# Shaping a nanobody against a Cro/CI family regulator

An exposed lysine stands out at this site on a bacterial Cro/CI family transcriptional regulator, offering a binder a charged tip, a long aliphatic stem and an accessible backbone.

Target sequence: MNEIVRSRLGELLSQRAISKGLGITPQAVNQWFSKSVIPPRFVLQLCELTGWKVIPHEIRPDLYPSTDDGLPETLRGTSHAEQSEV

Starting nanobody: QVQLVESGGGLVQTGGSLRLSCAASGRTSDILEMGWFRQAPGKEREFVSSIFWYGGRTFYANSVKGRFTISRDNAKNTVYLQMNSLKAEDTAVYYCAADSLSSDNDEFGLGADYWGQGTQVTVSS

Backbone model:
């Protein structure tokens, strides 16, 4: 993930909150931020924890090449509506 | 700027059940974690249960595991605490609490961003 996305993710969640919310060790979370890489199996869970304020495409565009990829069905197509309101 | 309003407290006999509700209003999209604390007379406030607003992962104090169930209804911005098999030691004022996204306080409840006014639960034998 790029530096802008990493910074925004860190503003939404402390590493401790990620550790508690996902049930993983603080050491593992620290490595994700140090390397700026979220493991594939945690990308969707992390996005959900942010309330989808960060989407899978922003974290792992190599795995989720479209903005709707990995989003729950209730949110697919709403990203276009959000752009229209901004 | 989240407001929390508890309801559902009351008087119940040992072995009985109550369901508490906590309705959130205001900037509820920023909520990360919500839950319940309780304070008995002369005791420190203690953690009871919490739920992550998104993802729904739940946590319970050992004293209530198996008897209490926390749940959420995001459409109503409401968290519920179903309390079964109530005991005299469950008598307390129950407070709803919430932490927001970007909270600097990592431990839920010790510096929770928002608190309700509390609802009394009394368990009589």
């Amino acid at each position: 993930m790029n530096e802008i996305v990493r910074s925004r993710l860190g503003e939404l969640l402390s590493q401790r909150a990620i550790s508690k919310g996902l049930g993983i060790t603080p050491q593992a979370v620290n490595q994700w931020f140090s390397k700026s890489v979220i493991p594939p199996r945690f990308v969707l869970q992390l996005c959900e924890l942010t309330g989808w304020k960060v989407i899978p495409h922003e974290i792992r565009p190599d795995l989720y090449p479209s903005t709707d990829d990995g989003l729950p069905e209730t949110l697919r197509g709403t990203s276009h509506a959000e752009q229209s309101e901004v | 700027q989240v407001q929390l309003v508890e309801s559902g407290g009351g008087l119940v006999q040992t072995g009985g059940s109550l369901r508490l509700s906590c309705a959130a209003s205001g900037r509820t999209s920023d909520i990360l974690e919500m839950g319940w604390f309780r304070q008995a007379p002369g005791k420190e406030r203690e953690f009871v249960s919490s739920i992550f607003w998104y993802g729904g992962r739940t946590f319970y104090a050992n004293s209530v595991k198996g008897r209490f169930t926390i749940s959420r209804d995001n459409a109503k911005n409401t968290v519920y605490l179903q309390m079964n098999s109530l005991k005299a030691e469950d008598t307390a004022v129950y407070y709803c609490a919430a932490d927001s996204l970007s909270s600097d306080n990592d431990e839920f409840g010790l510096g929770a961003d928002y608190w309700g006014q509390g609802t009394q639960v009394t368990v009589s034998s």

The structures here are computed, so every effect on binding is a prediction rather than a measurement. Numbering runs sequentially along each chain, without an antibody scheme.

That lysine, target Lys20, initially forms a salt bridge with the binder's Glu33, lies against Phe52 and Phe59 of CDR2, and takes a backbone hydrogen bond from binder Arg57. CDR3 follows target residues Glu11 to Ser14, while Leu32 of CDR1 covers target Leu13 and Leu49. Each variant is made from, and compared with, the best design so far, and only improvements carry forward.

## Variant 1

The CDR3 pair p.Ser102Ala + p.Phe108Tyr is predicted to be deleterious. Alanine keeps the main-chain hydrogen bond with target Leu12 but lacks the hydroxyl that bonded to the backbone of target Glu11. That may contribute, though position 108 also loses its glancing contact with target Lys20.

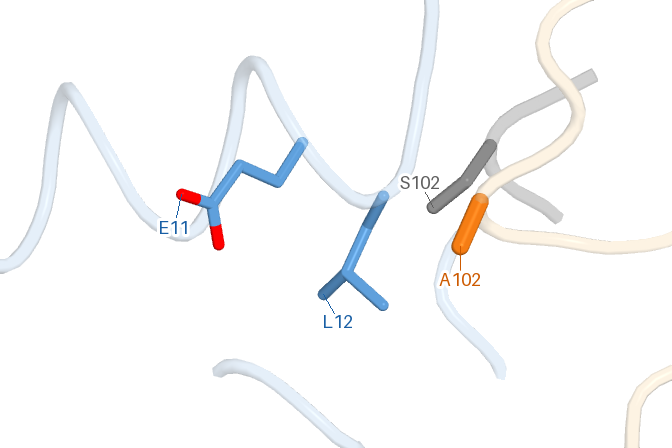
The p.Ser102Ala swap, old side chain gray and new orange, with target Glu11 and Leu12 in blue. In every panel, a dashed line is a polar contact in that particular model; the description keeps to bonds found in a majority of the models.

## Variant 2

With p.Arg57Ser + p.Asp106Gln, the modelled interaction gets much weaker. Binder Arg57 had bonded to the backbone of target Lys20, while Asp106 bonded to target Ser14 and lay against Arg16. The variant cannot be placed reliably, so its new contacts are unknown.

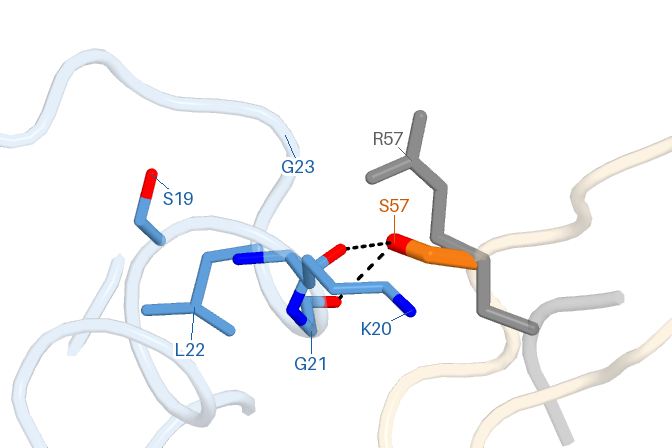
The p.Arg57Ser swap beside target residues Ser19 to Gly23.

## Variant 3

The combination p.Gly55Val + p.Glu107Asp is computed to be favorable, and both swaps carry forward. In CDR2, glycine only grazed target Glu48, whereas valine rests against both Glu48 and Leu49. Binder position 107 still just brushes target Arg16, so the added nonpolar packing is the likelier explanation, although it is not tested alone.

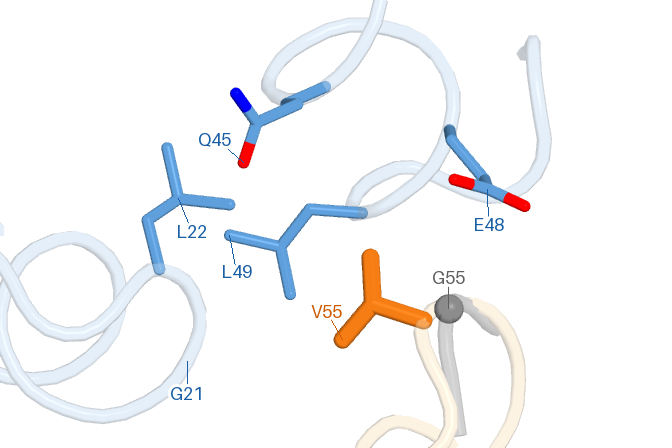
The p.Gly55Val swap near target Gly21, Glu48 and Leu49.

## Variant 4

A nanobody carrying p.Ser29Val + p.Phe108Trp is predicted to bind more weakly. Both positions remain peripheral, skimming target Lys53 and Lys20 respectively. The extra bulk adds no packing, and elsewhere binder Ser103 stops leaning on target Glu11.

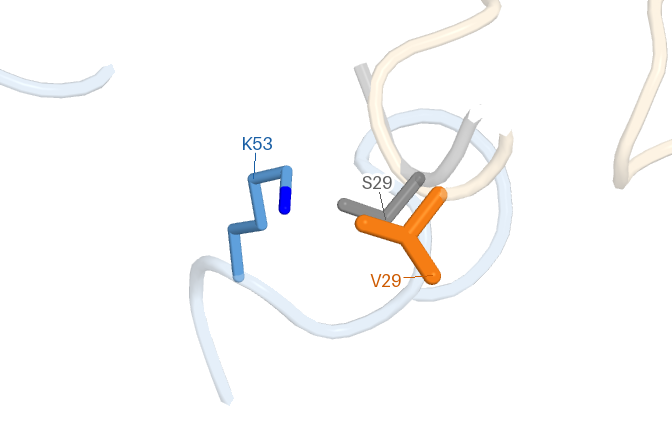
The p.Ser29Val swap with target Lys53.

## Variant 5

Together, p.Phe52Trp + p.Ser103Tyr are predicted to be strongly deleterious. Binder Phe52 sat against target Lys20, Gly21 and Leu49, and Ser103 made a main-chain hydrogen bond with target Glu11. No dependable complex emerges, perhaps because larger rings crowd these close approaches.

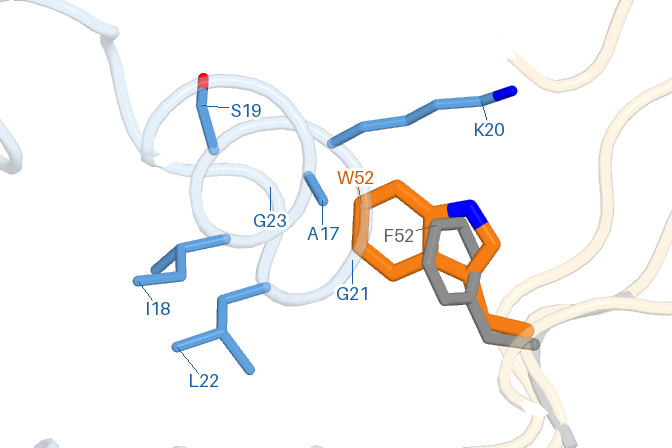
The p.Phe52Trp swap on the earlier design's pose, with target Ala17 to Gly23.

## Variant 6

For p.Phe59Lys + p.Leu101Phe, the computed result is highly unfavorable. Binder Phe59 had covered target Lys20, and Leu101 touched target Leu13, Thr50 and Lys53. The new arrangement is uncertain, but putting lysine beside lysine could trade packing for repulsion.

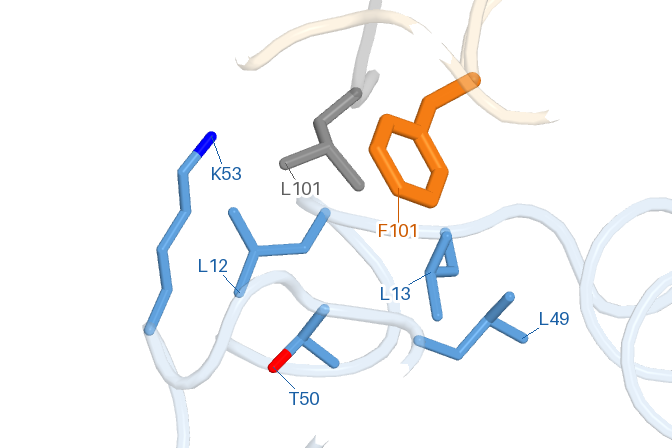
The p.Leu101Phe swap among target Leu13, Leu49, Thr50 and Lys53.

## Variant 7

The modelled interaction weakens sharply with p.Phe52Leu + p.Tyr54Phe, leaving no trustworthy binding geometry. Leucine removes the flat ring over target Gly21, while phenylalanine removes the hydroxyl from the ring against target Glu48 and Gly51. Preserving hydrophobicity is apparently not enough.

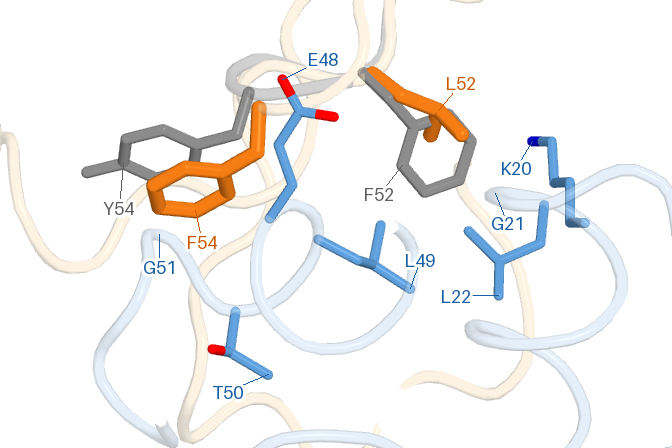
Both p.Phe52Leu + p.Tyr54Phe on the earlier pose, near target Gly21, Glu48 and Gly51.

## Variant 8

Introducing p.Phe52Asp + p.Phe59Gln is computed to be very unfavorable. Both binder rings that lay against target Lys20 become polar groups, which presumably suit its aliphatic stem poorly. The model settles on no convincing placement.

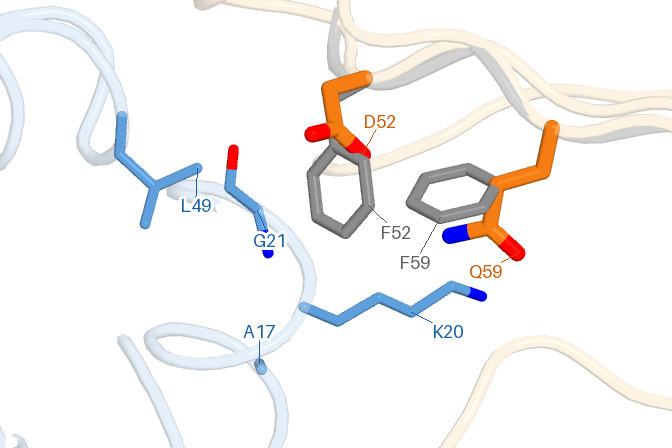
Both p.Phe52Asp + p.Phe59Gln on the earlier pose, with target Ala17, Lys20, Gly21 and Leu49.

## Variant 9

The p.Phe52Ser + p.Asp107Val variant is predicted to bind far more weakly, and its orientation is unresolved. Serine probably cannot span target Lys20, Gly21 and Leu49 as the ring did. Valine also removes a negative charge near target Arg16, though that contact was marginal.

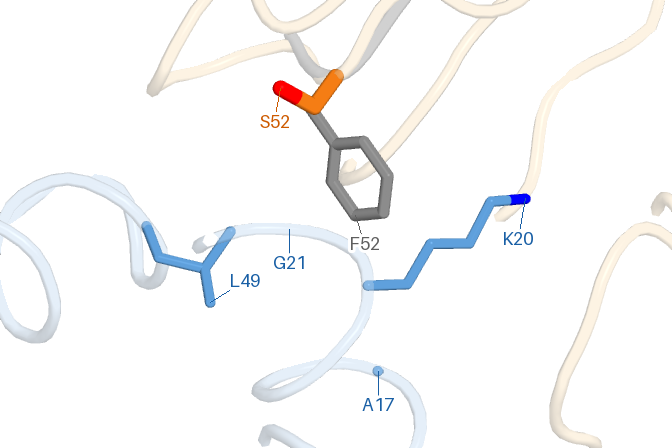
The p.Phe52Ser swap on the earlier pose, facing target Lys20, Gly21 and Leu49.

## Variant 10

Pairing p.Leu32Met + p.Phe52Ser is predicted to be severely deleterious. Binder Leu32 had covered target Leu13 and Leu49, but without a credible complex methionine's fit cannot be judged. Loss of the Phe52 ring, shared with the previous variant, is the natural suspect.

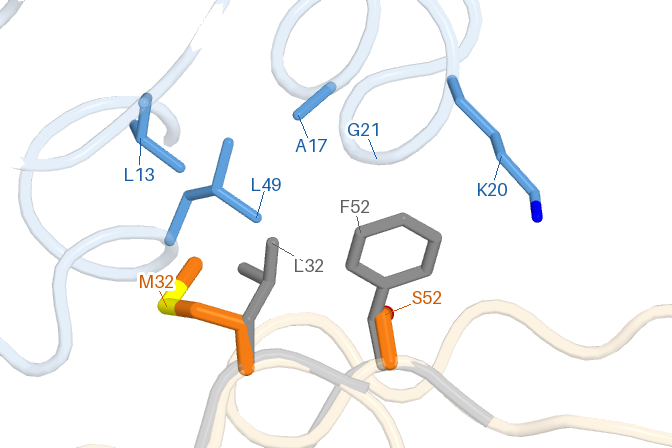
Both p.Leu32Met + p.Phe52Ser on the earlier pose, with target Leu13, Lys20 and Leu49.

## Variant 11

With p.Arg57Leu + p.Phe59Gly, predicted binding becomes much weaker. Leucine's side chain cannot donate arginine's hydrogen bond to target Lys20, and glycine has nothing to replace the ring against that residue. Either loss might explain why no clear docking arrangement remains.

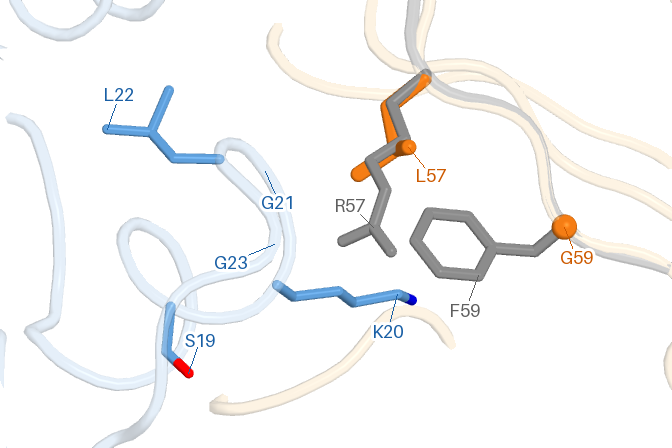
Both p.Arg57Leu + p.Phe59Gly on the earlier pose, along target Ser19 to Gly23.

## Variant 12

The CDR2 pair p.Ser50Gly + p.Tyr54Phe is computed to be unfavorable. Phenylalanine preserves tyrosine's packing against target Glu48 and Gly51. However, binder position 50 loses a faint contact with target Lys20, and Ser103 no longer rests against target Glu11. These small changes do not identify the responsible swap.

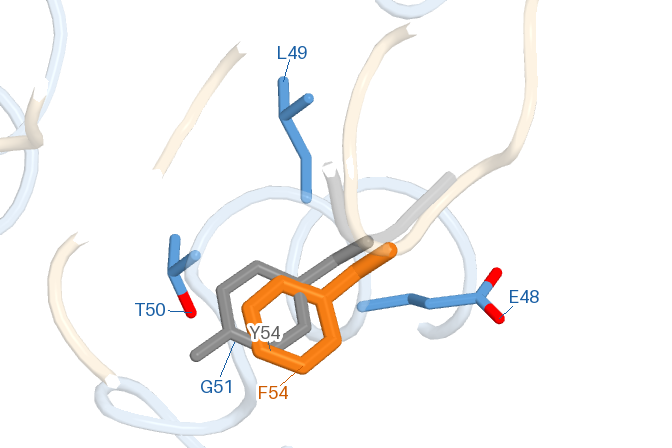
The p.Tyr54Phe swap beside target Glu48 to Gly51.

## Variant 13

The swaps p.Leu32Asp + p.Ser102Asn are predicted to be strongly deleterious, with no reliable structure to inspect. A carboxylate against target Leu13 and Leu49 would probably be costly to bury. Binder Ser102 bonded to target Leu12 through its main chain, which asparagine could in principle still do.

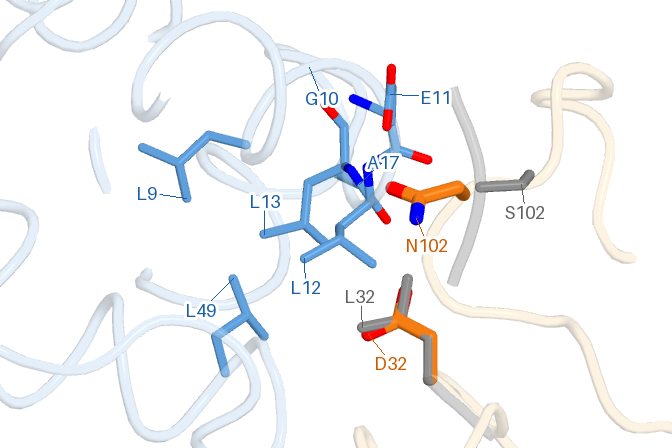
Both p.Leu32Asp + p.Ser102Asn on the earlier pose, near target Leu12, Leu13 and Leu49.

## Variant 14

The modelled interaction gets far weaker with p.Arg57Lys + p.Leu101Arg + p.Ser103Asn. Binder positions 57 and 103 had hydrogen-bonded to target Lys20 and Glu11 respectively. Their new contacts are indeterminate, but arginine at 101 may be unwelcome beside the target's nonpolar Leu13 and positive Lys53.

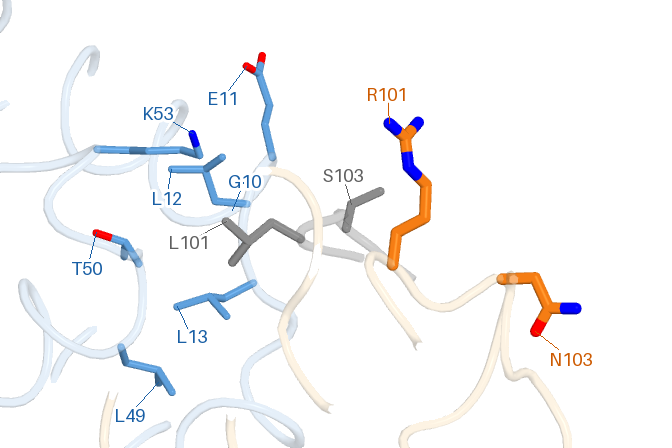
Both p.Leu101Arg + p.Ser103Asn on the earlier pose, with target Glu11, Leu13 and Lys53.

## Variant 15

The set p.Arg57Thr + p.Leu101Tyr + p.Leu110Asp is predicted to be beneficial and becomes the best design so far. Tyr101 keeps leucine's contacts, extends to target Leu12 and Leu49, and hydrogen-bonds to the backbone of target Leu49 and Gly51. A hydroxyl-tipped ring seems well suited to this nonpolar patch with its polar rim. Thr57 bonds to the backbone of target Gly21 instead of Lys20, while position 110 still makes no lasting contact.

Elsewhere, binder Ser29 and Ser102 gain hydrogen bonds to target Lys53 and Glu11 respectively, and Asp107 gains a salt bridge with target Lys20. Binder Asp30 and Glu33 lose their salt bridges, and Leu32 leaves target Leu49. No single swap can take the credit.

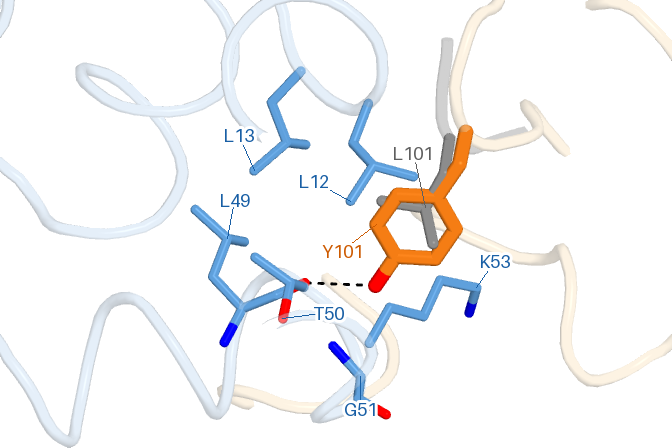
The p.Leu101Tyr swap among target Leu13, Leu49, Gly51 and Lys53.

## Variant 16

Applying p.Tyr54Asn + p.Thr57Tyr is computed to be highly unfavorable. Asparagine still touches target Gly51 but no longer Glu48. Tyrosine at 57 lies against target Lys20 and Gly23, giving up the hydrogen bond to Gly21. Binder Ser102 also loses its bond to target Glu11, and the restored salt bridge from Glu33 to target Lys20 apparently cannot compensate.

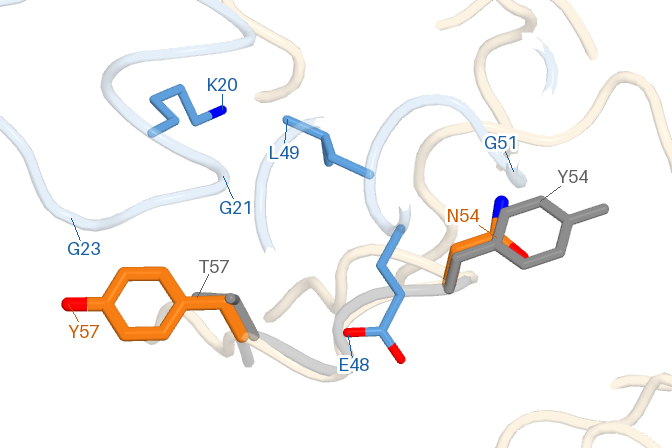
Both p.Tyr54Asn + p.Thr57Tyr with target Lys20, Gly21, Gly23, Glu48 and Gly51.

## Variant 17

With p.Tyr54Arg + p.Val55Gly + p.Asp107Glu, the nanobody is predicted to bind much more weakly and cannot be positioned with confidence. The swaps remove the ring and branched side chain that covered target Glu48 and its neighbors. Binder Asp107 had by now formed salt bridges with target Arg16 and Lys20, which a longer glutamate might disturb.

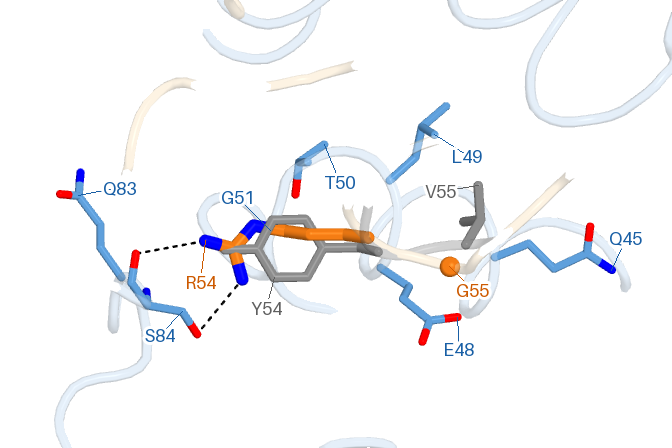
Both p.Tyr54Arg + p.Val55Gly near target Gln45, Glu48, Leu49 and Gly51.

## Variant 18

The modelled interaction gets stronger with p.Phe59Trp + p.Asp99Asn, and both swaps are kept. Tryptophan retains the packing against target Lys20 and adds a hydrogen bond to its backbone, presumably through the indole NH. Binder Asp106 gains packing and a backbone hydrogen bond with target Ser14. Position 99 has no persistent target contact before or after, but could act indirectly.

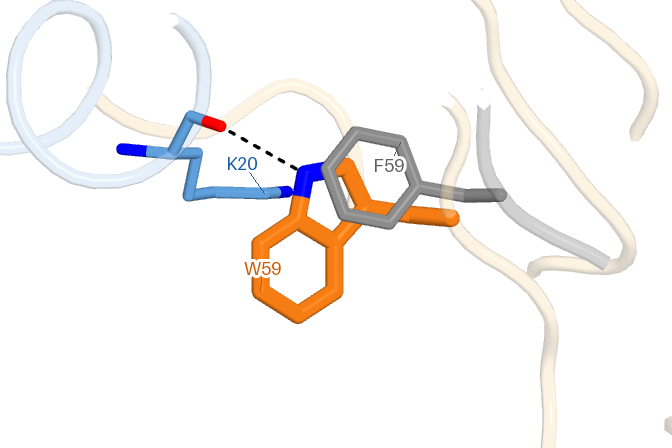
The p.Phe59Trp swap beside target Lys20.

## What this target wants

Variant 18 is the best design overall, predicted to bind far more tightly than the start. It carries p.Gly55Val + p.Arg57Thr + p.Phe59Trp + p.Asp99Asn + p.Leu101Tyr + p.Glu107Asp + p.Leu110Asp.

Final sequence: QVQLVESGGGLVQTGGSLRLSCAASGRTSDILEMGWFRQAPGKEREFVSSIFWYVGTTWYANSVKGRFTISRDNAKNTVYLQMNSLKAEDTAVYYCAANSYSSDNDDFGDGADYWGQGTQVTVSS

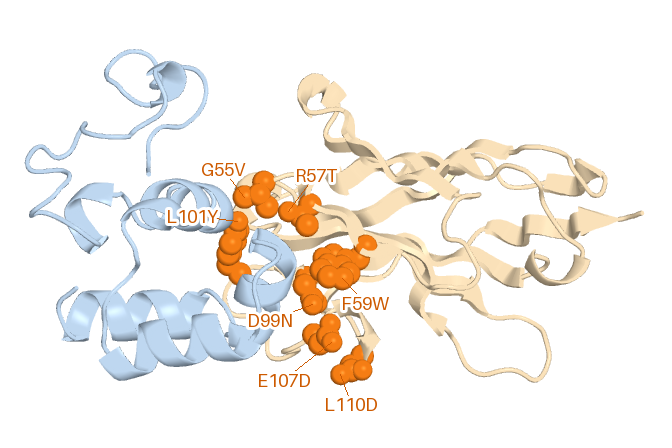
The final complex, target pale blue and binder pale orange, with side chains that differ from the start as orange spheres.

The predictions favor binder side chains that pack while hydrogen-bonding to exposed target backbone: Thr57 at Gly21, Trp59 at Lys20, and Tyr101 at Leu49 and Gly51. Around these, they favor binder Phe52 over target Gly21, Tyr54 and Val55 against target Glu48, and nonpolar Leu32 on target Leu13. In CDR3, a small hydroxyl at 102 suits the backbone of target Glu11, Asp106 meets target Ser14, and Asp107 complements target Arg16 and Lys20.

They disfavor replacing binder Phe52, removing the rings at 54 or 59, and putting charge at 32 or 101. Because the swaps always come in combination, each of these preferences remains an inference.